User: The target is an ABM domain-containing protein from Bacillus: MFIVTKLIHIKYEYENELLYGLKQYYPSPGTNGCINIEFSHVHRTNDKAEYMIRLLWKTQQDYHTWLSQREGHVTLKHKIQGYILSSKSNATYVH

The starting minibinder is: NLVDLAKSKFKKMSGFLEKHASKQEKLGKRFNKLVKSFKTLIKKLKKVDEQDVDKLENIQDKAEDVYADLEELREDFRKFKRSQ

Predicted structure:
């Protein structure tokens, strides 16, 4: 099992738009080897929201295949990136 | 692996231009620049820690930009042929 964890910071006024876009951007659980996607609100300040996104993949190869074949999503990706102030990610491989 | 997947996609998308890029100097120069950019991305991809998903996604984003530029170049080549 391959777990990708992303910690993102967004402008408060774009929170709903970003979350909607991210849910369309990532594959649906049960497709493309994606087991689950969890969105967790971590922290909020007056002008920023912090979210944790956990992507659970059956294998690292499933993640790589999805990443390499993100067809038709370039425009959506650019919109999502426009709402993100900062992002930090890690990955863990679980046997 | 990501290297093989990227190379396969680039080869499929570039095949038409490889066949015809020598026929027009300006379009050929644009193609060679894209090949060079892609080769640079492949070198970075070979060196990256596959668990460094921020770096992997950045390299893939740039590869997608190369693929988009290839598609634009293919369209410009078709326009050039129609104007002859």
């Amino acid at each position: 099992m391959f777990i990708v964890t992303k910690l993102i910071h967004i402008k408060y006024e774009y929170e709903n738009e970003l979350l909607y876009g991210l849910k369309q951007y990532y594959p649906s659980p049960g497709t493309n080897g994606c087991i689950n996607i969890e969105f967790s609100h971590v922290h909020r300040t007056n002008d920023k929201a912090e979210y944790m996104i956990r992507l659970l993949w059956k294998t690292q190869q499933d993640y790589h295949t999805w990443l390499s074949q993100r067809e038709g999503h370039v425009t959506l990706k650019h919109k999502i990136q426009g709402y993100i102030l900062s992002s930090k990610s890690n990955a863990t491989y679980v046997h | 692996n990501l290297v093989d997947l990227a190379k396969s996609k680039f080869k499929k998308m570039s095949g038409f231009l490889e066949k015809h890029a020598s026929k027009q100097e300006k379009l050929g120069k644009r193609f060679n620049k894209l090949v060079k950019s892609f080769k640079t991305l492949i070198k970075k991809l070979k060196k990256v820690d596959e668990q460094d998903v921020d770096k992997l996604e950045n390299i893939q984003d740039k590869a997608e930009d190369v693929y988009a530029d290839l598609e634009e170049l293919r369209e410009d080549f078709r326009k050039f042929k129609r104007s002859q």

How does it sit?

Expert: Mainly through its third helix. Binder Val53 and Asp54 lie against the target's strands, Glu57 reaches target Lys6 and Tyr63, and Asp61 and Glu64 pair with target Arg70 and Lys77. Binder Leu2, Leu5 and Glu50 meet the target helix bearing His64 and Ser68. All structures and outcomes here are computed predictions, not measurements.

User: With that as the parent, evaluate the effect of D54S/D61Q on affinity.

Expert: Predicted affinity decreases sharply, and no reliable pose emerges. In the parent, Asp54 hydrogen-bonds to target Ser89, while Asp61 engages target Arg70, Lys77 and Gln81. Removing two acids from a basic surface probably hurts, though their shares cannot be separated.

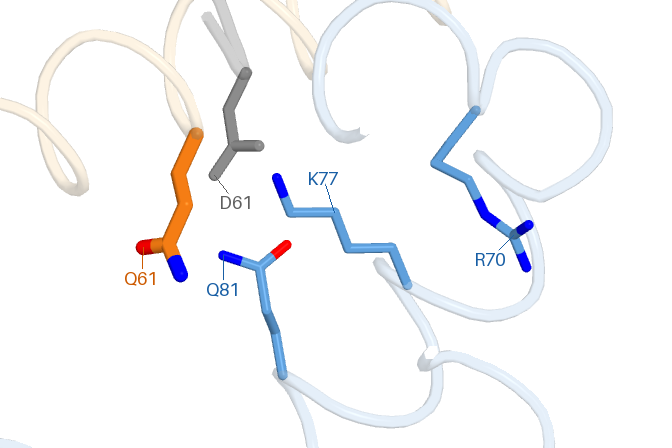
D61Q with target Arg70, Lys77 and Gln81, the old side chain in gray, the new in orange and the target in blue. These views use one predicted model apiece and draw its polar contacts as dashes; the text goes by what most predictions agree on, which may be fewer bonds.

User: Tighter or looser binding after K9Q/E64R?

Expert: Much looser, by prediction, with no dependable placement. Lys9, in the binder's first helix, only grazes target Ser68, but Glu64 forms salt bridges with target Arg70 and Lys77, which arginine would plausibly repel.

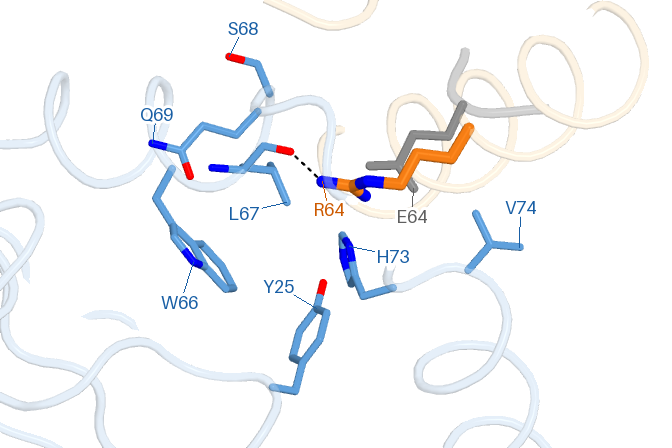
E64R with target residues including Tyr25, Trp66 and His73.

User: What does K43G/D54Q do to affinity?

Expert: Lowers it greatly in the model, leaving the pose uncertain. Binder Lys43 has no lasting target contact, though glycine could destabilize its helix, the second. Glutamine may be too long to reproduce Asp54's bonds to target Ser89.

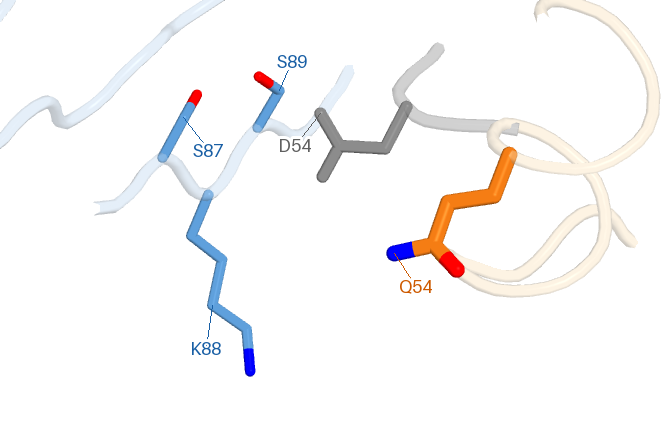
D54Q laid onto the parent's pose, beside target Ser87, Lys88 and Ser89.

User: Is K9Q alone expected to keep, gain or lose binding?

Expert: It is expected to lose binding. The light touch on target Ser68 disappears, and binder Leu2 and Leu5 come away from target His64 and Ser68. Lysine may help seat the first helix.

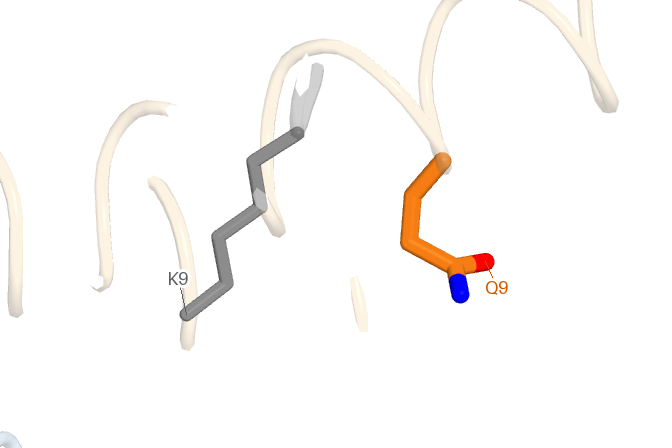
K9Q, with the parent laid onto the new pose and no target residue close enough to draw.

User: Does E57L make this a weaker binder?

Expert: Yes, far weaker as predicted, with no settled pose. Binder Glu57 makes a salt bridge to target Lys6, hydrogen-bonds to Tyr63 and rests against Leu67. Leucine can supply neither polar interaction, which probably explains the loss.

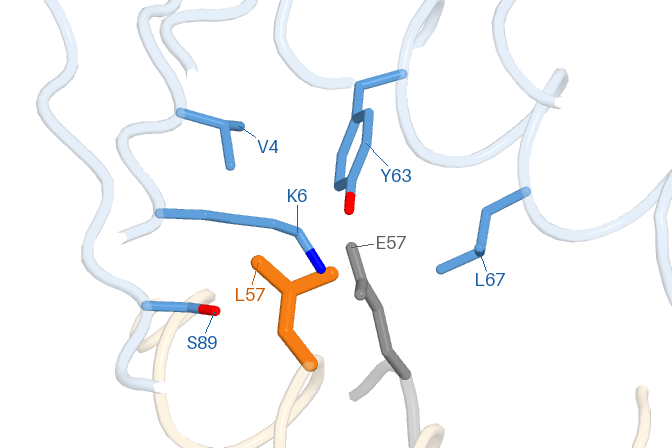
E57L with target Val4, Lys6, Tyr63, Leu67 and Ser89.

User: State how K9G/E57L alters the interaction.

Expert: The modelled interaction is greatly diminished, and its geometry unclear. Glycine may loosen the binder's first helix, but E57L already does comparable damage alone.

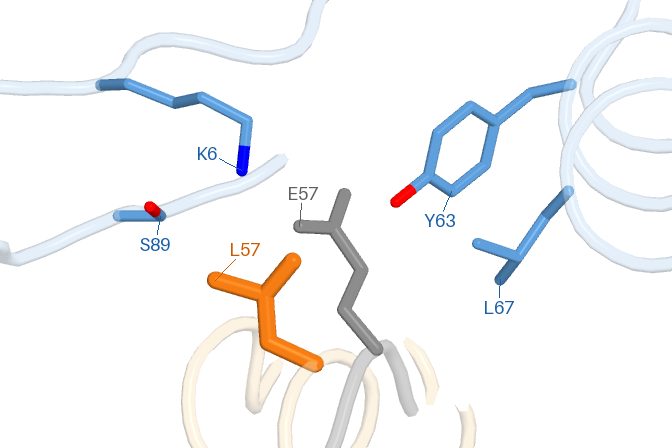
E57L on the parent's pose, near target Lys6, Tyr63, Leu67 and Ser89.

User: Evaluate the effect of E57I on affinity.

Expert: Computed affinity decreases steeply, with no trustworthy pose. Like leucine, isoleucine leaves target Lys6 and Tyr63 without their polar partner, suggesting that hydrophobic contact is not enough here.

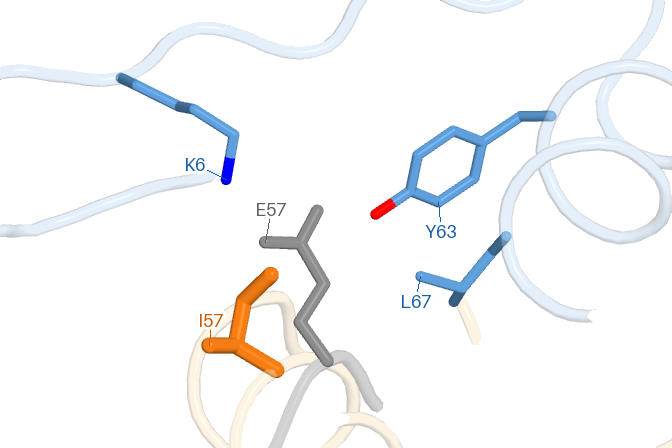
E57I on the parent's pose, near target Lys6, Tyr63 and Leu67.

User: Tighter or looser after E50L?

Expert: Tighter, by prediction, so this becomes the parent. This binder loop position gives up a backbone hydrogen bond to target Gln60 but stays against His64, whose ring may suit leucine's nonpolar surface. Binder Leu56 and Glu64 now touch target Leu67 and His73 respectively, and the salt bridge with target Lys77 passes from binder Asp61 to Asp65.

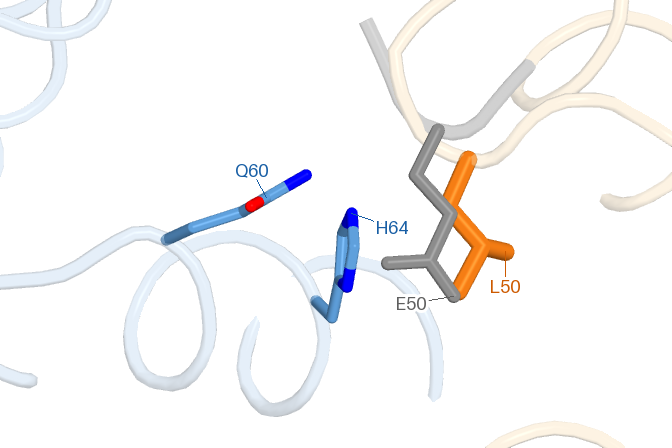
E50L with target Gln60 and His64.

User: What does L50V/E57I do to affinity?

Expert: Lowers predicted affinity severely, and the binder cannot be reliably placed. Valine might reach target His64 less well than leucine, but E57I is already harmful alone, so this round says little about valine.

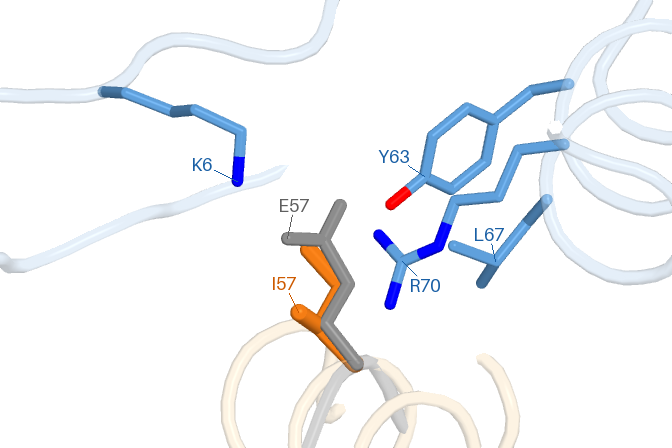
E57I on the parent's pose, near target Lys6, Tyr63, Leu67 and Arg70.

User: Should L2H keep, gain or lose binding?

Expert: It is predicted to keep about the same binding, and the parent stays. Histidine only brushes target His64, where leucine sits snugly. Binder Lys9 gains a salt bridge to target Glu71 while binder Glu64 leaves target His73, so the changes may cancel.

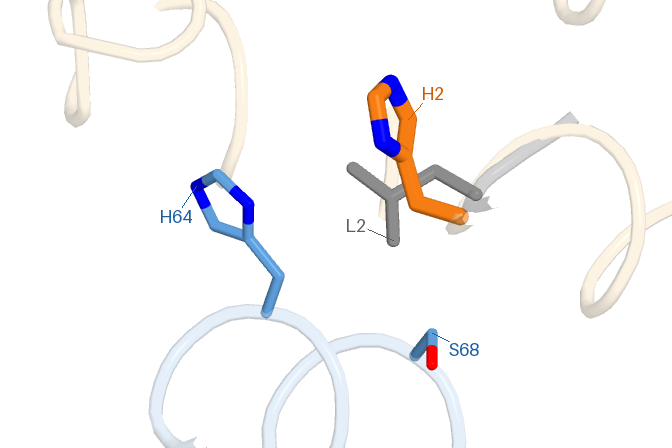
L2H with target His64 and Ser68.

User: Does L2A/E57D weaken the binder?

Expert: Yes, greatly in the prediction, which yields no firm pose. Alanine offers target His64 less surface, and aspartate, though still acidic, may fall short of target Lys6 and Tyr63. Either substitution could be responsible.

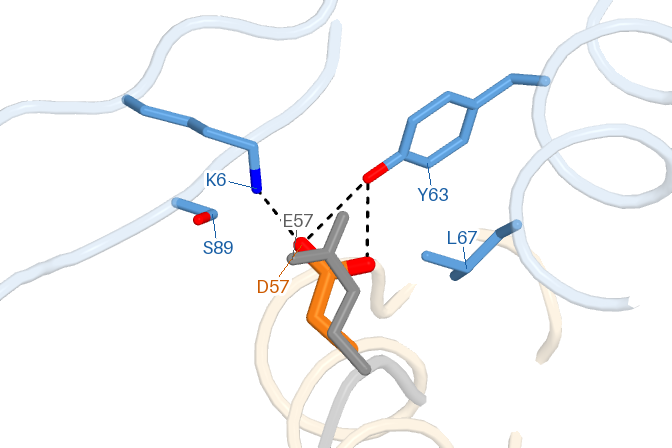
E57D with target Lys6, Tyr63, Leu67 and Ser89.

User: State how L2F/D54L alters the interaction.

Expert: The computed interaction is much diminished, with placement unresolved. Leucine cannot make Asp54's side-chain hydrogen bonds to target Ser89, and phenylalanine may crowd target His64. Neither effect is isolated.

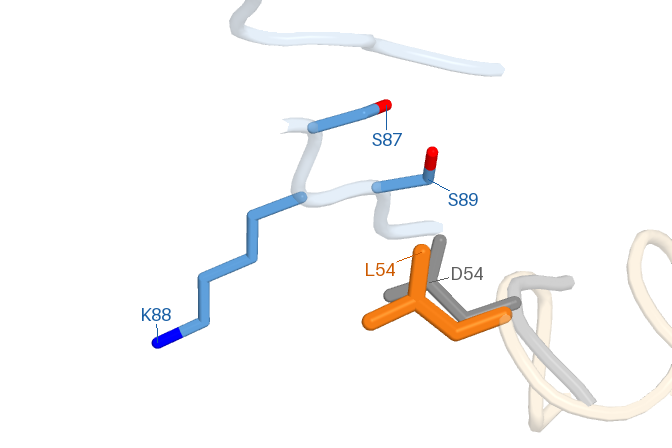
D54L on the parent's pose, beside target Ser87, Lys88 and Ser89.

User: Evaluate the effect of L2I on affinity.

Expert: Predicted affinity increases, and Ile2 joins Leu50 in the parent. Isoleucine lies against target His64 as leucine does, while binder Asp65 loses its salt bridge to target Lys77. These contacts do not explain the gain.

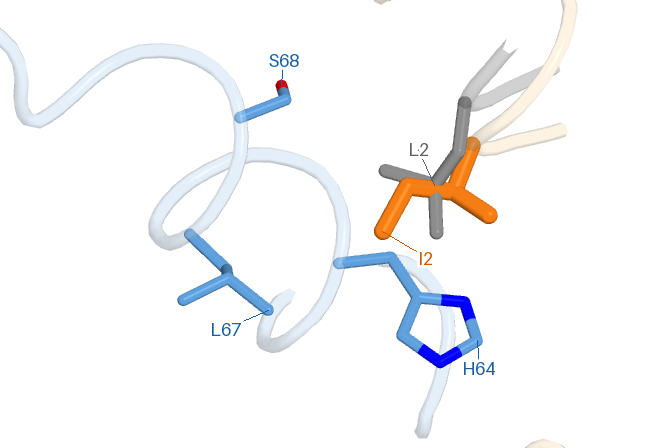
L2I with target His64, Leu67 and Ser68.

User: Tighter or looser after L56W?

Expert: Far looser in the model, without a credible pose. Leu56, on the binder's third helix, nestles against target Leu67, and tryptophan is probably too bulky for that space.

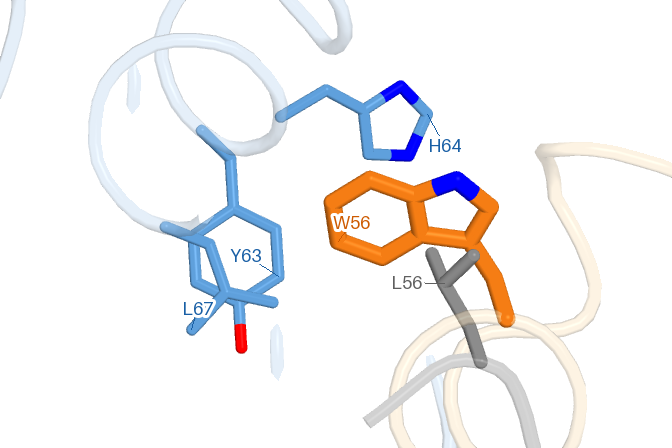
L56W with target Tyr63, His64 and Leu67.

User: What does K9R/Q60M do to affinity?

Expert: Raises it, as predicted, and both substitutions enter the parent. Binder Arg9 trades lysine's salt bridge with target Glu71 for packing there and a hydrogen bond to the target's Ser68 backbone. Binder Met60 gives up glutamine's bond to the target's Leu67 backbone but lies across Leu67 and Ser68, which may suit a flexible nonpolar chain. Binder Glu64 loses its salt bridge to target Arg70. Neither substitution can be credited alone.

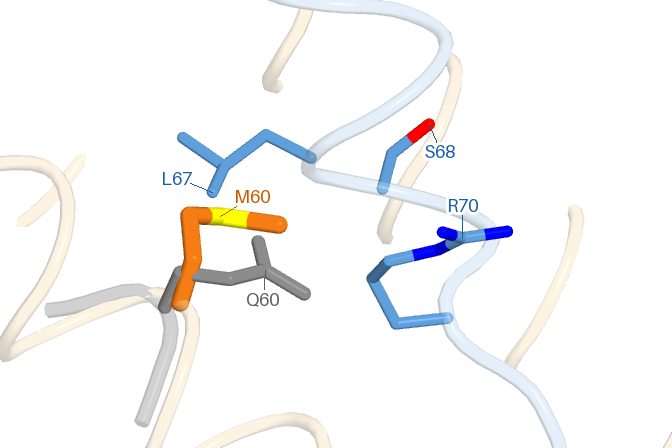
Q60M with target Leu67, Ser68 and Arg70.

User: Is D61N expected to keep, gain or lose binding?

Expert: A large loss is expected. Asparagine keeps aspartate's contacts with target Lys77 and adds a hydrogen bond to target Arg70, so the contacts do not account for it. Losing negative charge between these basic residues is a plausible cause.

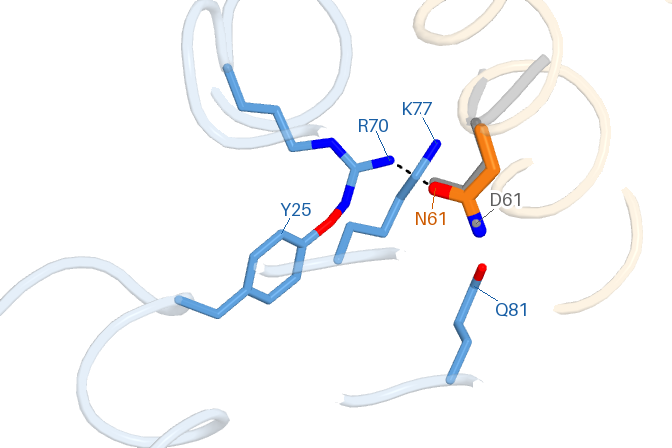
D61N with target Tyr25, Arg70, Lys77 and Gln81.

User: Does L56F make this a weaker binder?

Expert: Yes, much weaker as modelled. Phenylalanine reaches target Tyr63 and His64 as well as Leu67, while binder Val53 loses target Val4 and gains Asn90. As with tryptophan, extra bulk may disturb the helix's seating.

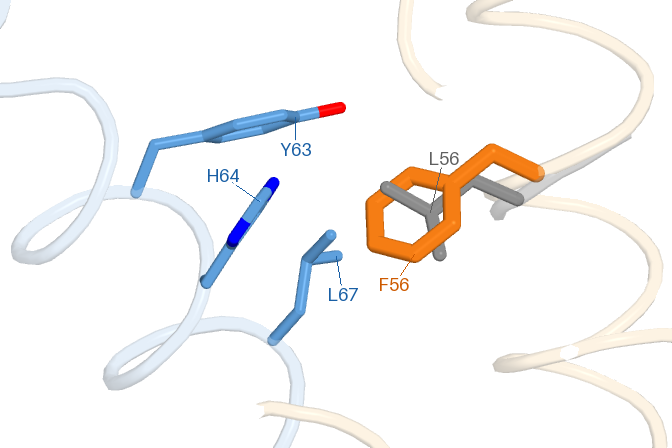
L56F with target Tyr63, His64 and Leu67.

User: State how V53Y alters the interaction.

Expert: The predicted interaction is strongly diminished. Valine fits against target strand residues Val4, Ser89 and Ala91. Tyrosine keeps only Ala91 of these, reaching instead to target Phe2, Tyr63 and Asn90 and hydrogen-bonding to target Gln60. The ring seems too large for valine's niche.

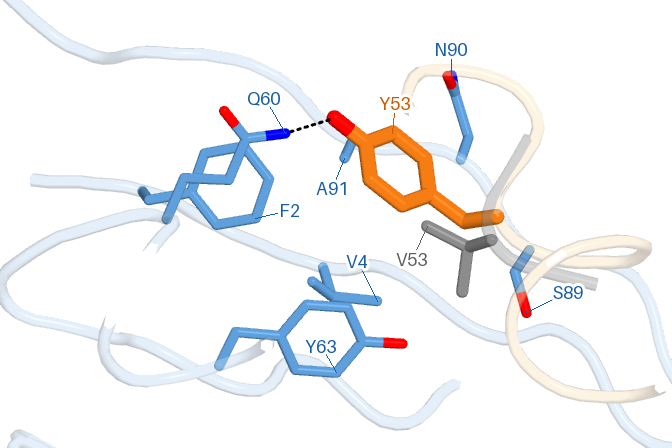
V53Y with target residues including Phe2, Val4, Gln60, Tyr63 and Ala91.

User: Which design is best overall?

Expert: The one carrying L2I/K9R/E50L/Q60M, predicted to bind far better than the start: NIVDLAKSRFKKMSGFLEKHASKQEKLGKRFNKLVKSFKTLIKKLKKVDLQDVDKLENIMDKAEDVYADLEELREDFRKFKRSQ

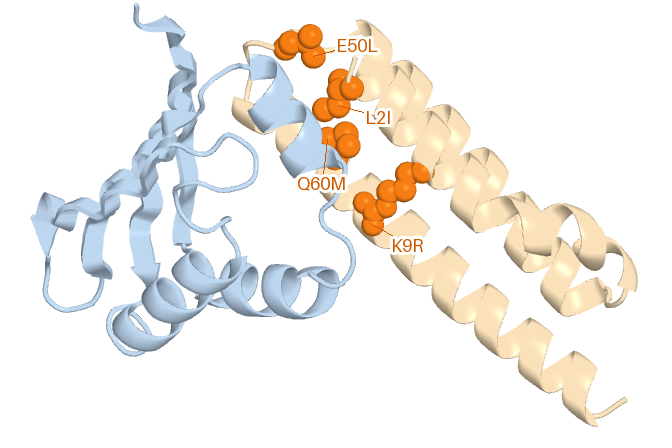
The final complex, target pale blue and binder pale orange, with side chains that differ from the start as orange spheres.

User: What does this target want from a binder?

Expert: The predictions favor an acidic third helix: Glu57 for target Lys6 and Tyr63, and Asp61 near target Arg70 and Lys77. Binder Asp54, at target Ser89, and Glu64, at target Arg70, also look worth keeping, though that evidence comes only from paired substitutions.

Around these, they favor aliphatic side chains: Val53 against the target's strands, Leu56 on target Leu67, and Ile2 and Leu50 at target His64. Binder Arg9 and Met60 are favored as a pair around target Ser68. They argue against removing those acids, placing glutamine at binder position 9, or putting aromatic rings at 53 or 56, even where a ring touches more of the target.